Mutations in a minibinder against a DUF4145 domain-containing protein

The target is a DUF4145 domain-containing protein from Pseudomonadota.

Target sequence: MRQSDLVAHTDALFRAIGVTVVRFQQIEQWLAEELALLLRMREKEDQYLVSAAMSFKQKVDLFVDLFPKRGAQPPKLSEVNVRVVRNALEKAEEFRNRVVHSFYAVECGEVTRWVRMKGSLKGRAGFSLNSAETNIEIFEKCNAALQVIREWRFKETQEIQAAADEIAKHMRDGTI

Starting binder sequence: SEESPRAKRVPYYLIQILEILLSKNDRAEEILELLREFKKEFPDDERLEKIIKKLEKYLKTGKDEDKEEVIKEAKKYLE

A model of the two together, with the target as the first chain:
Amino acid sequence: MRQSDLVAHTDALFRAIGVTVVRFQQIEQWLAEELALLLRMREKEDQYLVSAAMSFKQKVDLFVDLFPKRGAQPPKLSEVNVRVVRNALEKAEEFRNRVVHSFYAVECGEVTRWVRMKGSLKGRAGFSLNSAETNIEIFEKCNAALQVIREWRFKETQEIQAAADEIAKHMRDGTI
Amino acid sequence: SEESPRAKRVPYYLIQILEILLSKNDRAEEILELLREFKKEFPDDERLEKIIKKLEKYLKTGKDEDKEEVIKEAKKYLE
Repeated sequence: MRQSDLVAHTDALFRAIGVTVVRFQQIEQWLAEELALLLRMREKEDQYLVSAAMSFKQKVDLFVDLFPKRGAQPPKLSEVNVRVVRNALEKAEEFRNRVVHSFYAVECGEVTRWVRMKGSLKGRAGFSLNSAETNIEIFEKCNAALQVIREWRFKETQEIQAAADEIAKHMRDGTI
Repeated sequence: SEESPRAKRVPYYLIQILEILLSKNDRAEEILELLREFKKEFPDDERLEKIIKKLEKYLKTGKDEDKEEVIKEAKKYLE
């Protein structure tokens, strides 16, 4: 295997991980901004304090409960089931958690390549370590799905649903 | 036990938020406005009304003791 090919793969993988982290942070930021609007928080300081004190799951739960009644500007979502948005936010968090809790390593064999290893602790099974070859194209598709979810106000319900399904499919298949 | 209907979950998260805001930034007037709006959505929540009354007292007196009574009542709501 050529050194330049490994270097290019390393750069693409590290970039993909970075994009996941940043895009999820952008999703969490818009969620906090939507909650500030729904709760009529006028000061940015208050928004930061509340956002720091609430988990992502708590923010999602509150958003889903408040938005149908208090949303002041429901452009594309006036027709959207908030259940679709909840699912997309949950898949985005699951994807980010998988990425940041994985161990990425170079596996040397007939072909030198990057693999993703994830330890798991299952109650009955104990600890296990799983590995899978990284797939940059699929990683990038999941990152594109995060961007769709981040831009939810400008997307049709079907687009948001498709983005969540893309992430969920690849997590089920073990390819991401 | 942790899966509650909207009538339990939403007021709980709201009181959690308002307790933090009151403690750190003293947004008593803003908090009262918000609580009154949500009291209309949750009219059977007597504990919410109790918090509202204590907050109204704090706003009249400006005393730290009355603020602490609001926080204490909020914490009782949260368990």

Everything said here about structures and binding comes from computational prediction, and none of it has been measured.

The first mutant of the binder carries Val10→Ala and Glu68→Gln. Val10, in helix 1, rests against target Asp65, while Glu68, in helix 4, has no lasting contact. The pair is predicted to be beneficial and becomes the template, the design on which further mutations are made. Ala10 adds a backbone hydrogen bond to target Asp65, and binder Gln16 gains hydrogen bonds to target Gln58 and the Ala53 backbone, although packing at target Val50 is lost. The smaller side chain may let helix 1 settle closer, but neither mutation is tested alone.

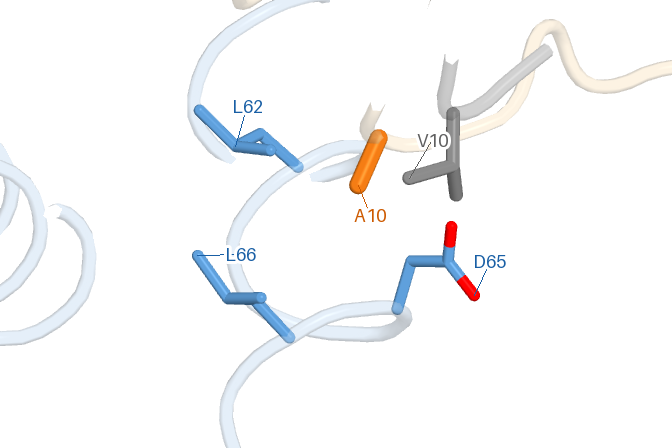
Val10→Ala near target Leu62, Asp65 and Leu66, with the old side chain gray, the new one orange and target residues blue. Here and below, any dashes link polar atoms that lie close in one sampled model; the discussion ignores those that don't recur across predictions.

Phe38→Tyr adds a hydroxyl to a helix 2 ring that lies against target Leu39, Leu66 and Arg70. The mutant is expected to be a weaker binder and is set aside. In a shifted pose, Tyr38 hydrogen-bonds to target Asp65, which loses its salt bridge with binder Arg9 and its hydrogen bond with binder Ala10. In this setting, the new bond may not repay those it displaces.

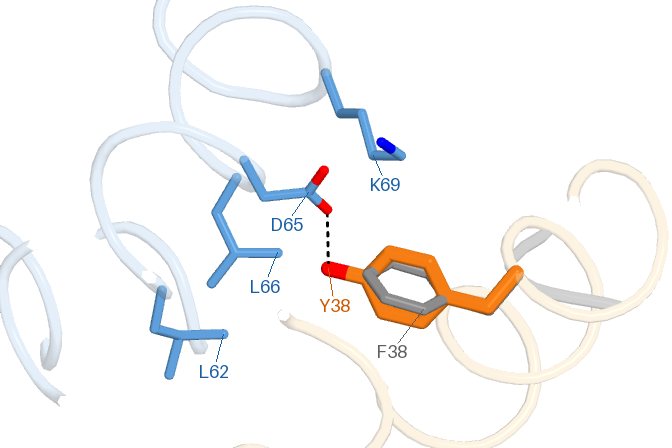
Phe38→Tyr beside target Leu62, Asp65, Leu66 and Lys69.

Arg9→Leu and Glu41→Ser remove charges from the N-terminal loop and helix 2. Arg9 forms a salt bridge with target Asp65, and Glu41 makes one with target Arg70 as well as a backbone hydrogen bond to target Lys69. The pair is predicted to be strongly deleterious, so the template stands. The mutant cannot be placed reliably on the target, perhaps because these charge pairs help orient it.

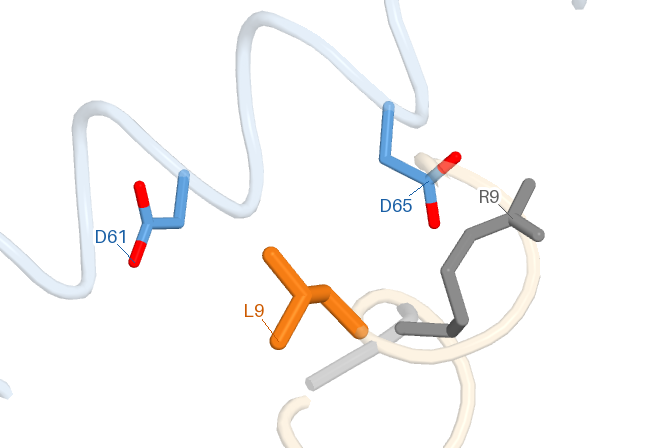
Arg9→Leu laid onto the template's pose, near target Asp61 and Asp65.

Lys24→Tyr alters a helix 1 residue with no regular partner, and the accompanying Glu41→Gln neutralizes the acid facing target Lys69 and Arg70. Together they are predicted to destabilize the complex greatly and are dropped. No dependable pose emerges. Loss of the acid is a plausible cause, though the bulky tyrosine could also contribute.

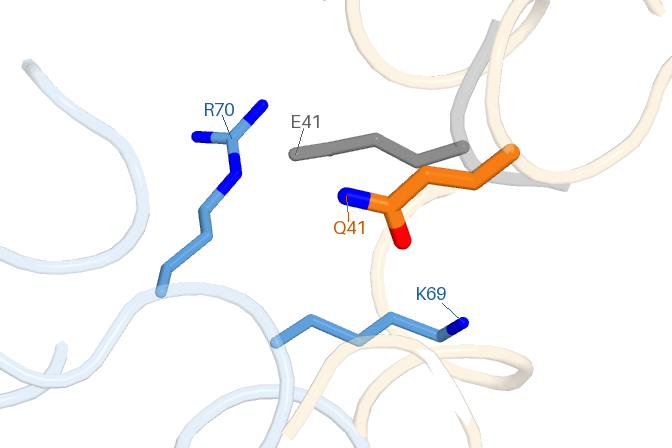
Glu41→Gln laid onto the template's pose, beside target Lys69 and Arg70.

The next mutant combines Ile20→Val, Asn25→Thr, Glu30→Asn and Phe38→Tyr. Ile20 in helix 1 contacts target Leu49 and Ala53, and the loop residue Asn25 has no stable partner. In helix 2, Glu30 hydrogen-bonds to the backbone of target Arg42 but sits near target Asp46, while Phe38 covers target Leu39, Leu66 and Arg70. This mutant is expected to be a stronger binder and becomes the template.

The pose shifts, with Val20 keeping the same partners, Thr25 grazing the target, Asn30 bonding to the backbone of target Arg40, and Tyr38 lying against target Leu66 and Lys69. Binder Leu14 and Ile17 gain packing with target Leu62 and Val50, respectively, while binder Arg9 gives up its salt bridge. Relief of repulsion between binder Glu30 and target Asp46 may help, but no mutation can be credited individually. Tyr38, unfavorable alone, is at least tolerated in this company.

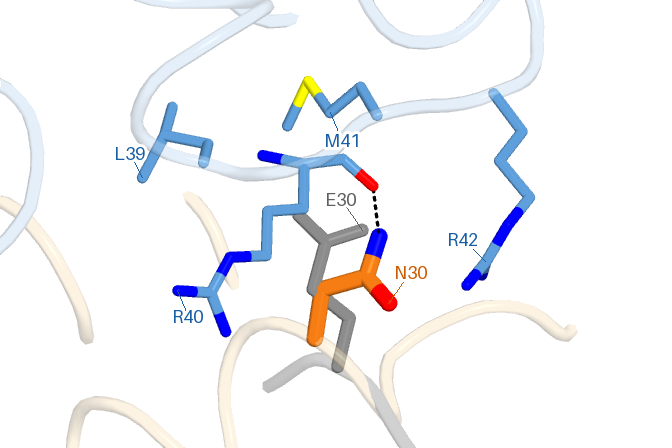
Glu30→Asn beside target Leu39, Arg40, Met41 and Arg42.

Asn30→Leu and Ile31→Val change neighbors in helix 2, the first bonded to the backbone of target Arg40 and the second brushing target Leu39. A much weaker binder is expected, and the template is retained. Leu30 only skims target Leu39 and Met41, and Val31 makes no lasting contact. A leucine side chain cannot hydrogen-bond to exposed backbone, which may explain part of the loss.

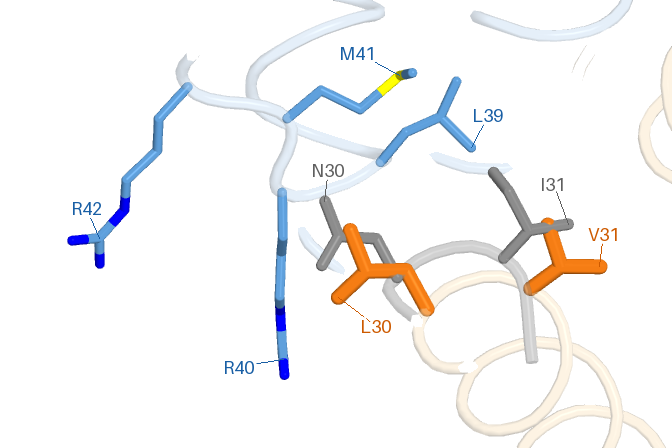
Asn30→Leu and Ile31→Val near target Leu39, Arg40, Met41 and Arg42.

Tyr13→Gln, Leu21→Arg, Glu37→Tyr and Glu41→Met span both contacting helices. Tyr13 sits among target Met54, Gln58, Asp61 and Leu62, hydrogen-bonding to the aspartate, and Leu21 meets target Asp46 and Leu49. Glu37 and Glu41 pair with target Arg70 and Lys69, respectively. The set is predicted to be severely deleterious and is discarded. With no trustworthy pose to inspect, the simultaneous loss of packing and salt bridges is only a likely explanation.

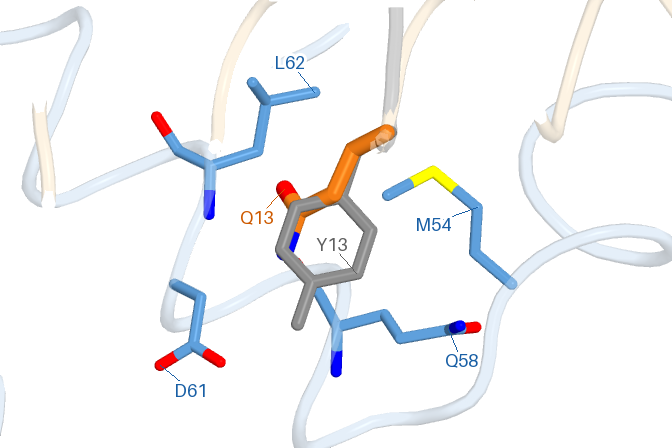
Tyr13→Gln with target Met54, Gln58, Asp61 and Leu62.

Another mutant brings together Tyr13→Arg, Arg27→Ala, Glu33→Asn and Glu41→Asp. Tyr13 occupies its site around target Asp61, and the loop residue Arg27 pairs with target Glu45 and Asp46. Glu33 in helix 2 bridges to target Arg40 and Arg70, and Glu41 to target Lys69. These mutations are predicted to destabilize the complex sharply, and none is kept. In the altered pose, Arg13 forms a salt bridge with target Asp61 but leaves target Met54 and Gln58. Asp41 keeps its salt bridge, whereas Ala27 and Asn33 cannot. The new charge pair probably does not offset these losses.

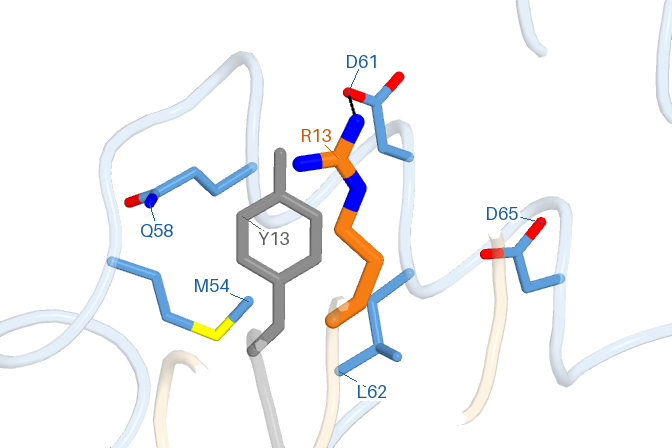
Tyr13→Arg among target Met54, Gln58, Asp61, Leu62 and Asp65.

Arg27→Ala is then made alone, removing the side chain that leans on target Glu43 and pairs with target Glu45 and Asp46. It is predicted to be deleterious and is not adopted. Ala27 has only a faint contact with target Asp46, suggesting that this acidic patch favors a long, positive side chain. The predicted loss is smaller than in the preceding mutant, so the other mutations there probably add a cost.

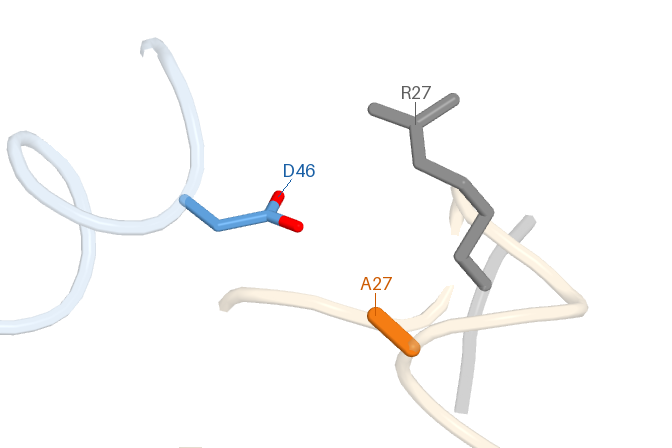
Arg27→Ala near target Asp46.

Ile15→Val shortens a helix 1 residue that does not engage the target. The change is predicted to be neutral, and the template keeps isoleucine. Binder Leu21 picks up a contact with target Val50, but Val15 remains off the interface, which probably explains the indifference.

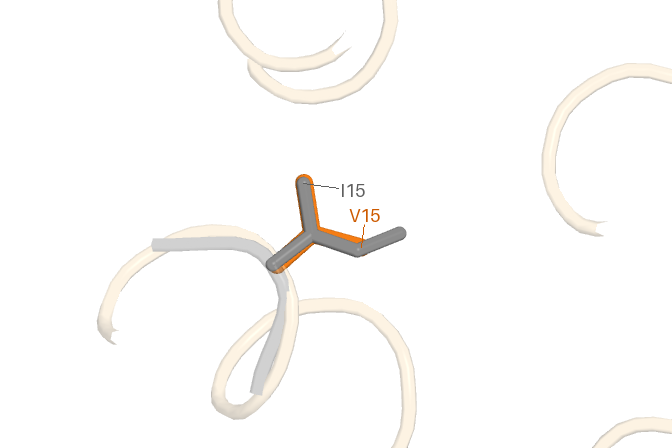
Ile15→Val, with no target residue near enough to draw.

Leu21→Arg, Thr25→His, Glu37→Tyr and Tyr38→Val come next. Leu21 contacts target Asp46 and Leu49, with Thr25 at the fringe of that patch. Glu37 pairs with target Arg70, and Tyr38 rests on target Leu66 and Lys69. The mutant is expected to be a far weaker binder and is rejected. Its position on the target is uncertain, so contacts cannot identify the cause, though losing both leucine and aromatic packing could be costly.

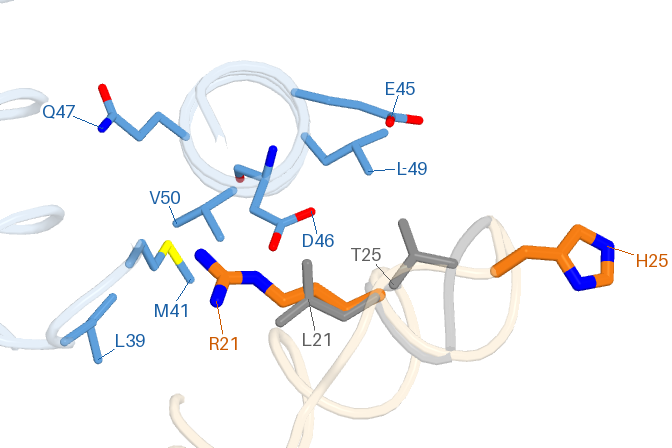
Leu21→Arg and Thr25→His laid onto the template's pose, near target Glu45, Asp46, Leu49 and Val50.

In helix 1, Gln16→Leu replaces a hydrogen-bond partner of the target Ala53 backbone, and Ile17→Met replaces a residue seated against target Val50 and Met54. The pair is predicted to destabilize the complex, leaving the template unchanged. Met17 additionally reaches target Leu39 and Leu62, but Leu16 makes only glancing contacts, and binder Leu14 and Leu34 lose their packing with target Leu62 and Leu66. Methionine's reach apparently fails to make up for the lost bond and packing.

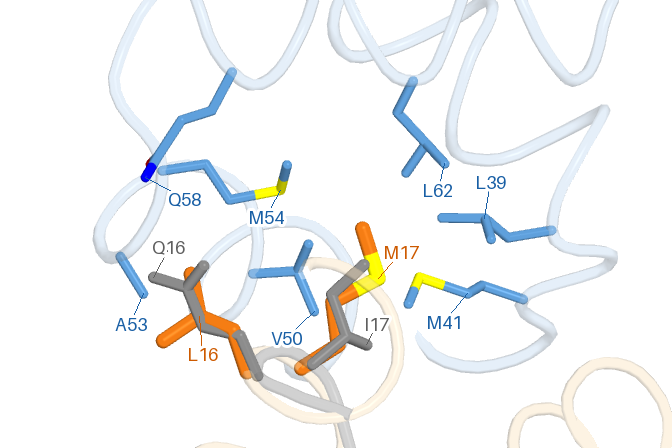
Gln16→Leu and Ile17→Met near target Leu39, Val50, Ala53, Met54 and Leu62.

Ala7→Gly removes a methyl group from the N-terminal loop, at a position with no persistent target contact. It is predicted to stabilize the complex and enters the template. Gly7 has no partner either, but binder Ser1 now hydrogen-bonds to target Asp65, and binder Ser4 to target Asp61. Glycine's backbone freedom may let the loop turn toward these acids.

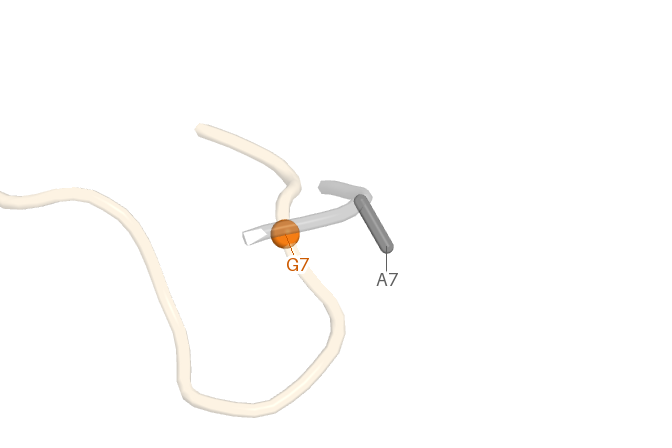
Ala7→Gly, with no target residue close enough to show.

Glu19→Lys reverses a charge in helix 1 that has no steady partner on the target. The predicted effect is neutral, so Glu19 stays. Lys19 likewise finds no partner, which suggests that its charge matters little. New contacts from binder Leu21 and Glu37 to target Leu49 and Arg70 bring no clear benefit.

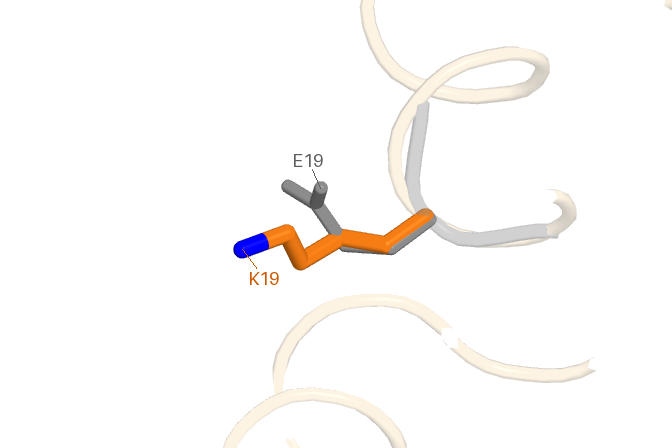
Glu19→Lys, with no target residue within drawing range.

Glu2→Asp and Glu37→Gln alter acids in the N-terminal loop and helix 2 that lightly touch target Asp65 and Arg70, respectively. A weaker binder is expected, and neither mutation is kept. Asp2 has no lasting contact, Gln37 grazes target Lys69, and binder Ser1 loses its bond to target Asp65. A disturbed loop or reduced attraction to the target's basic patch could be responsible.

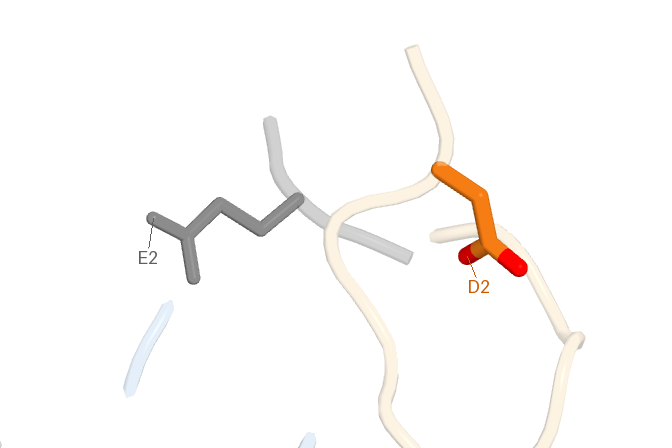
Glu2→Asp, with no target residue near enough to appear.

Pro5→Tyr, Leu21→Val, Asn30→Val and Glu41→Tyr are made together. The loop residue Pro5 rests on target Arg86, and Leu21 on target Asp46. Asn30 bonds to the target Arg40 backbone, and Glu41 pairs with target Lys69. The combination is predicted to be highly deleterious and is dropped. Val30 contacts target Leu39 and Arg40 without the hydrogen bond, Tyr5 and Val21 make marginal contacts, and Tyr41 disengages. Binder Ser1 and Ser4 also lose their bonds, so the damage is probably spread over several sites.

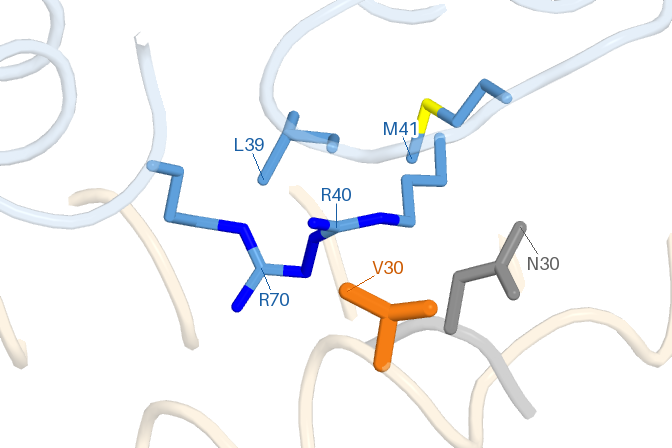
Asn30→Val among target Leu39, Arg40, Met41 and Arg70.

Ser4→Asp and Arg9→Ile both fall in the N-terminal loop, where Ser4 hydrogen-bonds to target Asp61 and Arg9 now has no regular partner. They are predicted to destabilize the complex, and the template stands. Asp4 loses contact, Ile9 just brushes target Asp61, and binder Arg6 loses its salt bridge to that residue. Repulsion between the new aspartate and the target's is a reasonable inference, although the mutations are not separated.

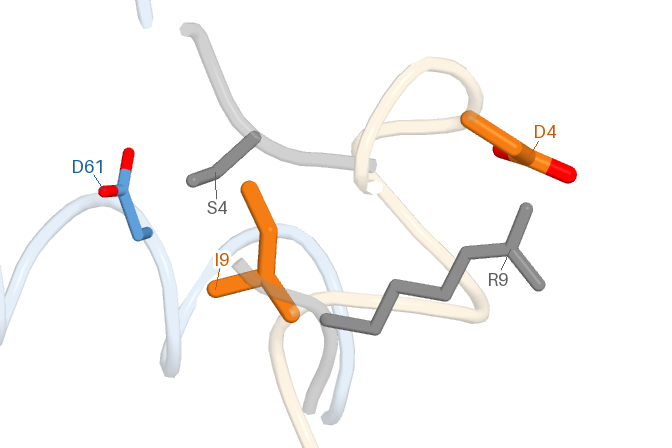
Ser4→Asp and Arg9→Ile near target Asp61.

Pro5→Lys, Ser23→Lys, Thr25→Ile and Glu41→Arg make the binder more positive. Pro5 contacts target Arg86, Ser23 in helix 1 has no partner, Thr25 skims target Glu45, Asp46 and Leu49, and Glu41 pairs with target Lys69. The mutant is expected to be a weaker binder and is not carried forward. Ile25 sits more fully on its patch, and Arg41 bridges to target Asp65 but lies close to the like-charged target Lys69. Lys5 disengages, and binder Ser1 and Ser4 lose their bonds. Repulsion and a loosened loop may outweigh the added contacts.

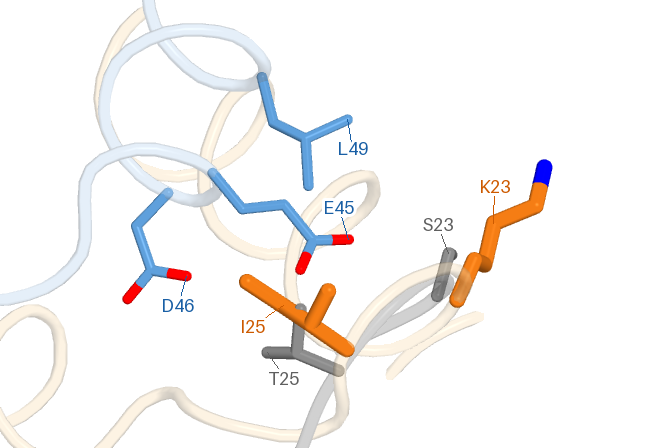
Thr25→Ile and Ser23→Lys with target Glu45, Asp46 and Leu49.

The best design overall is the template carrying Ala7→Gly, Val10→Ala, Ile20→Val, Asn25→Thr, Glu30→Asn, Phe38→Tyr and Glu68→Gln. It is expected to be a far stronger binder than the starting design, and its interface is predicted with confidence.

Final binder sequence: SEESPRGKRAPYYLIQILEVLLSKTDRAENILELLREYKKEFPDDERLEKIIKKLEKYLKTGKDEDKQEVIKEAKKYLE

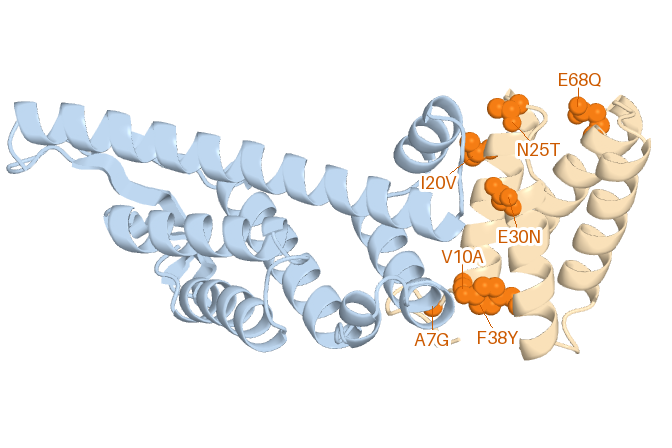
The final complex, with the target pale blue, the binder pale orange and side chains that differ from the start as orange spheres.

The predictions favor a nonpolar center bordered by matched polar groups. Binder Tyr13, Leu14, Ile17, Val20, Leu34 and Tyr38 cover target Leu39, Leu49, Val50, Ala53, Met54, Leu62 and Leu66, with the tyrosines also hydrogen-bonding to target Asp61 and Asp65. Amides at binder positions 16 and 30 suit the target backbone at Ala53 and Arg40. Binder position 27 favors arginine opposite target Glu45 and Asp46, while acids at binder positions 33 and 41 complement target Arg40, Arg70 and Lys69. Near the binder's N-terminus, the favored arrangement has a small Ala10 and a flexible Gly7, with Ser1, Ser4 and Arg6 reaching target Asp61 or Asp65.

The predictions disfavor removing those salt bridges, replacing the amides with nonpolar side chains, and placing like charges beside target Asp61 or Lys69. Single mutations support binder Arg27 and Gly7 directly. The other preferences are inferred from modelled contacts and combined mutations, and binder Tyr38 in particular appears to depend on its context.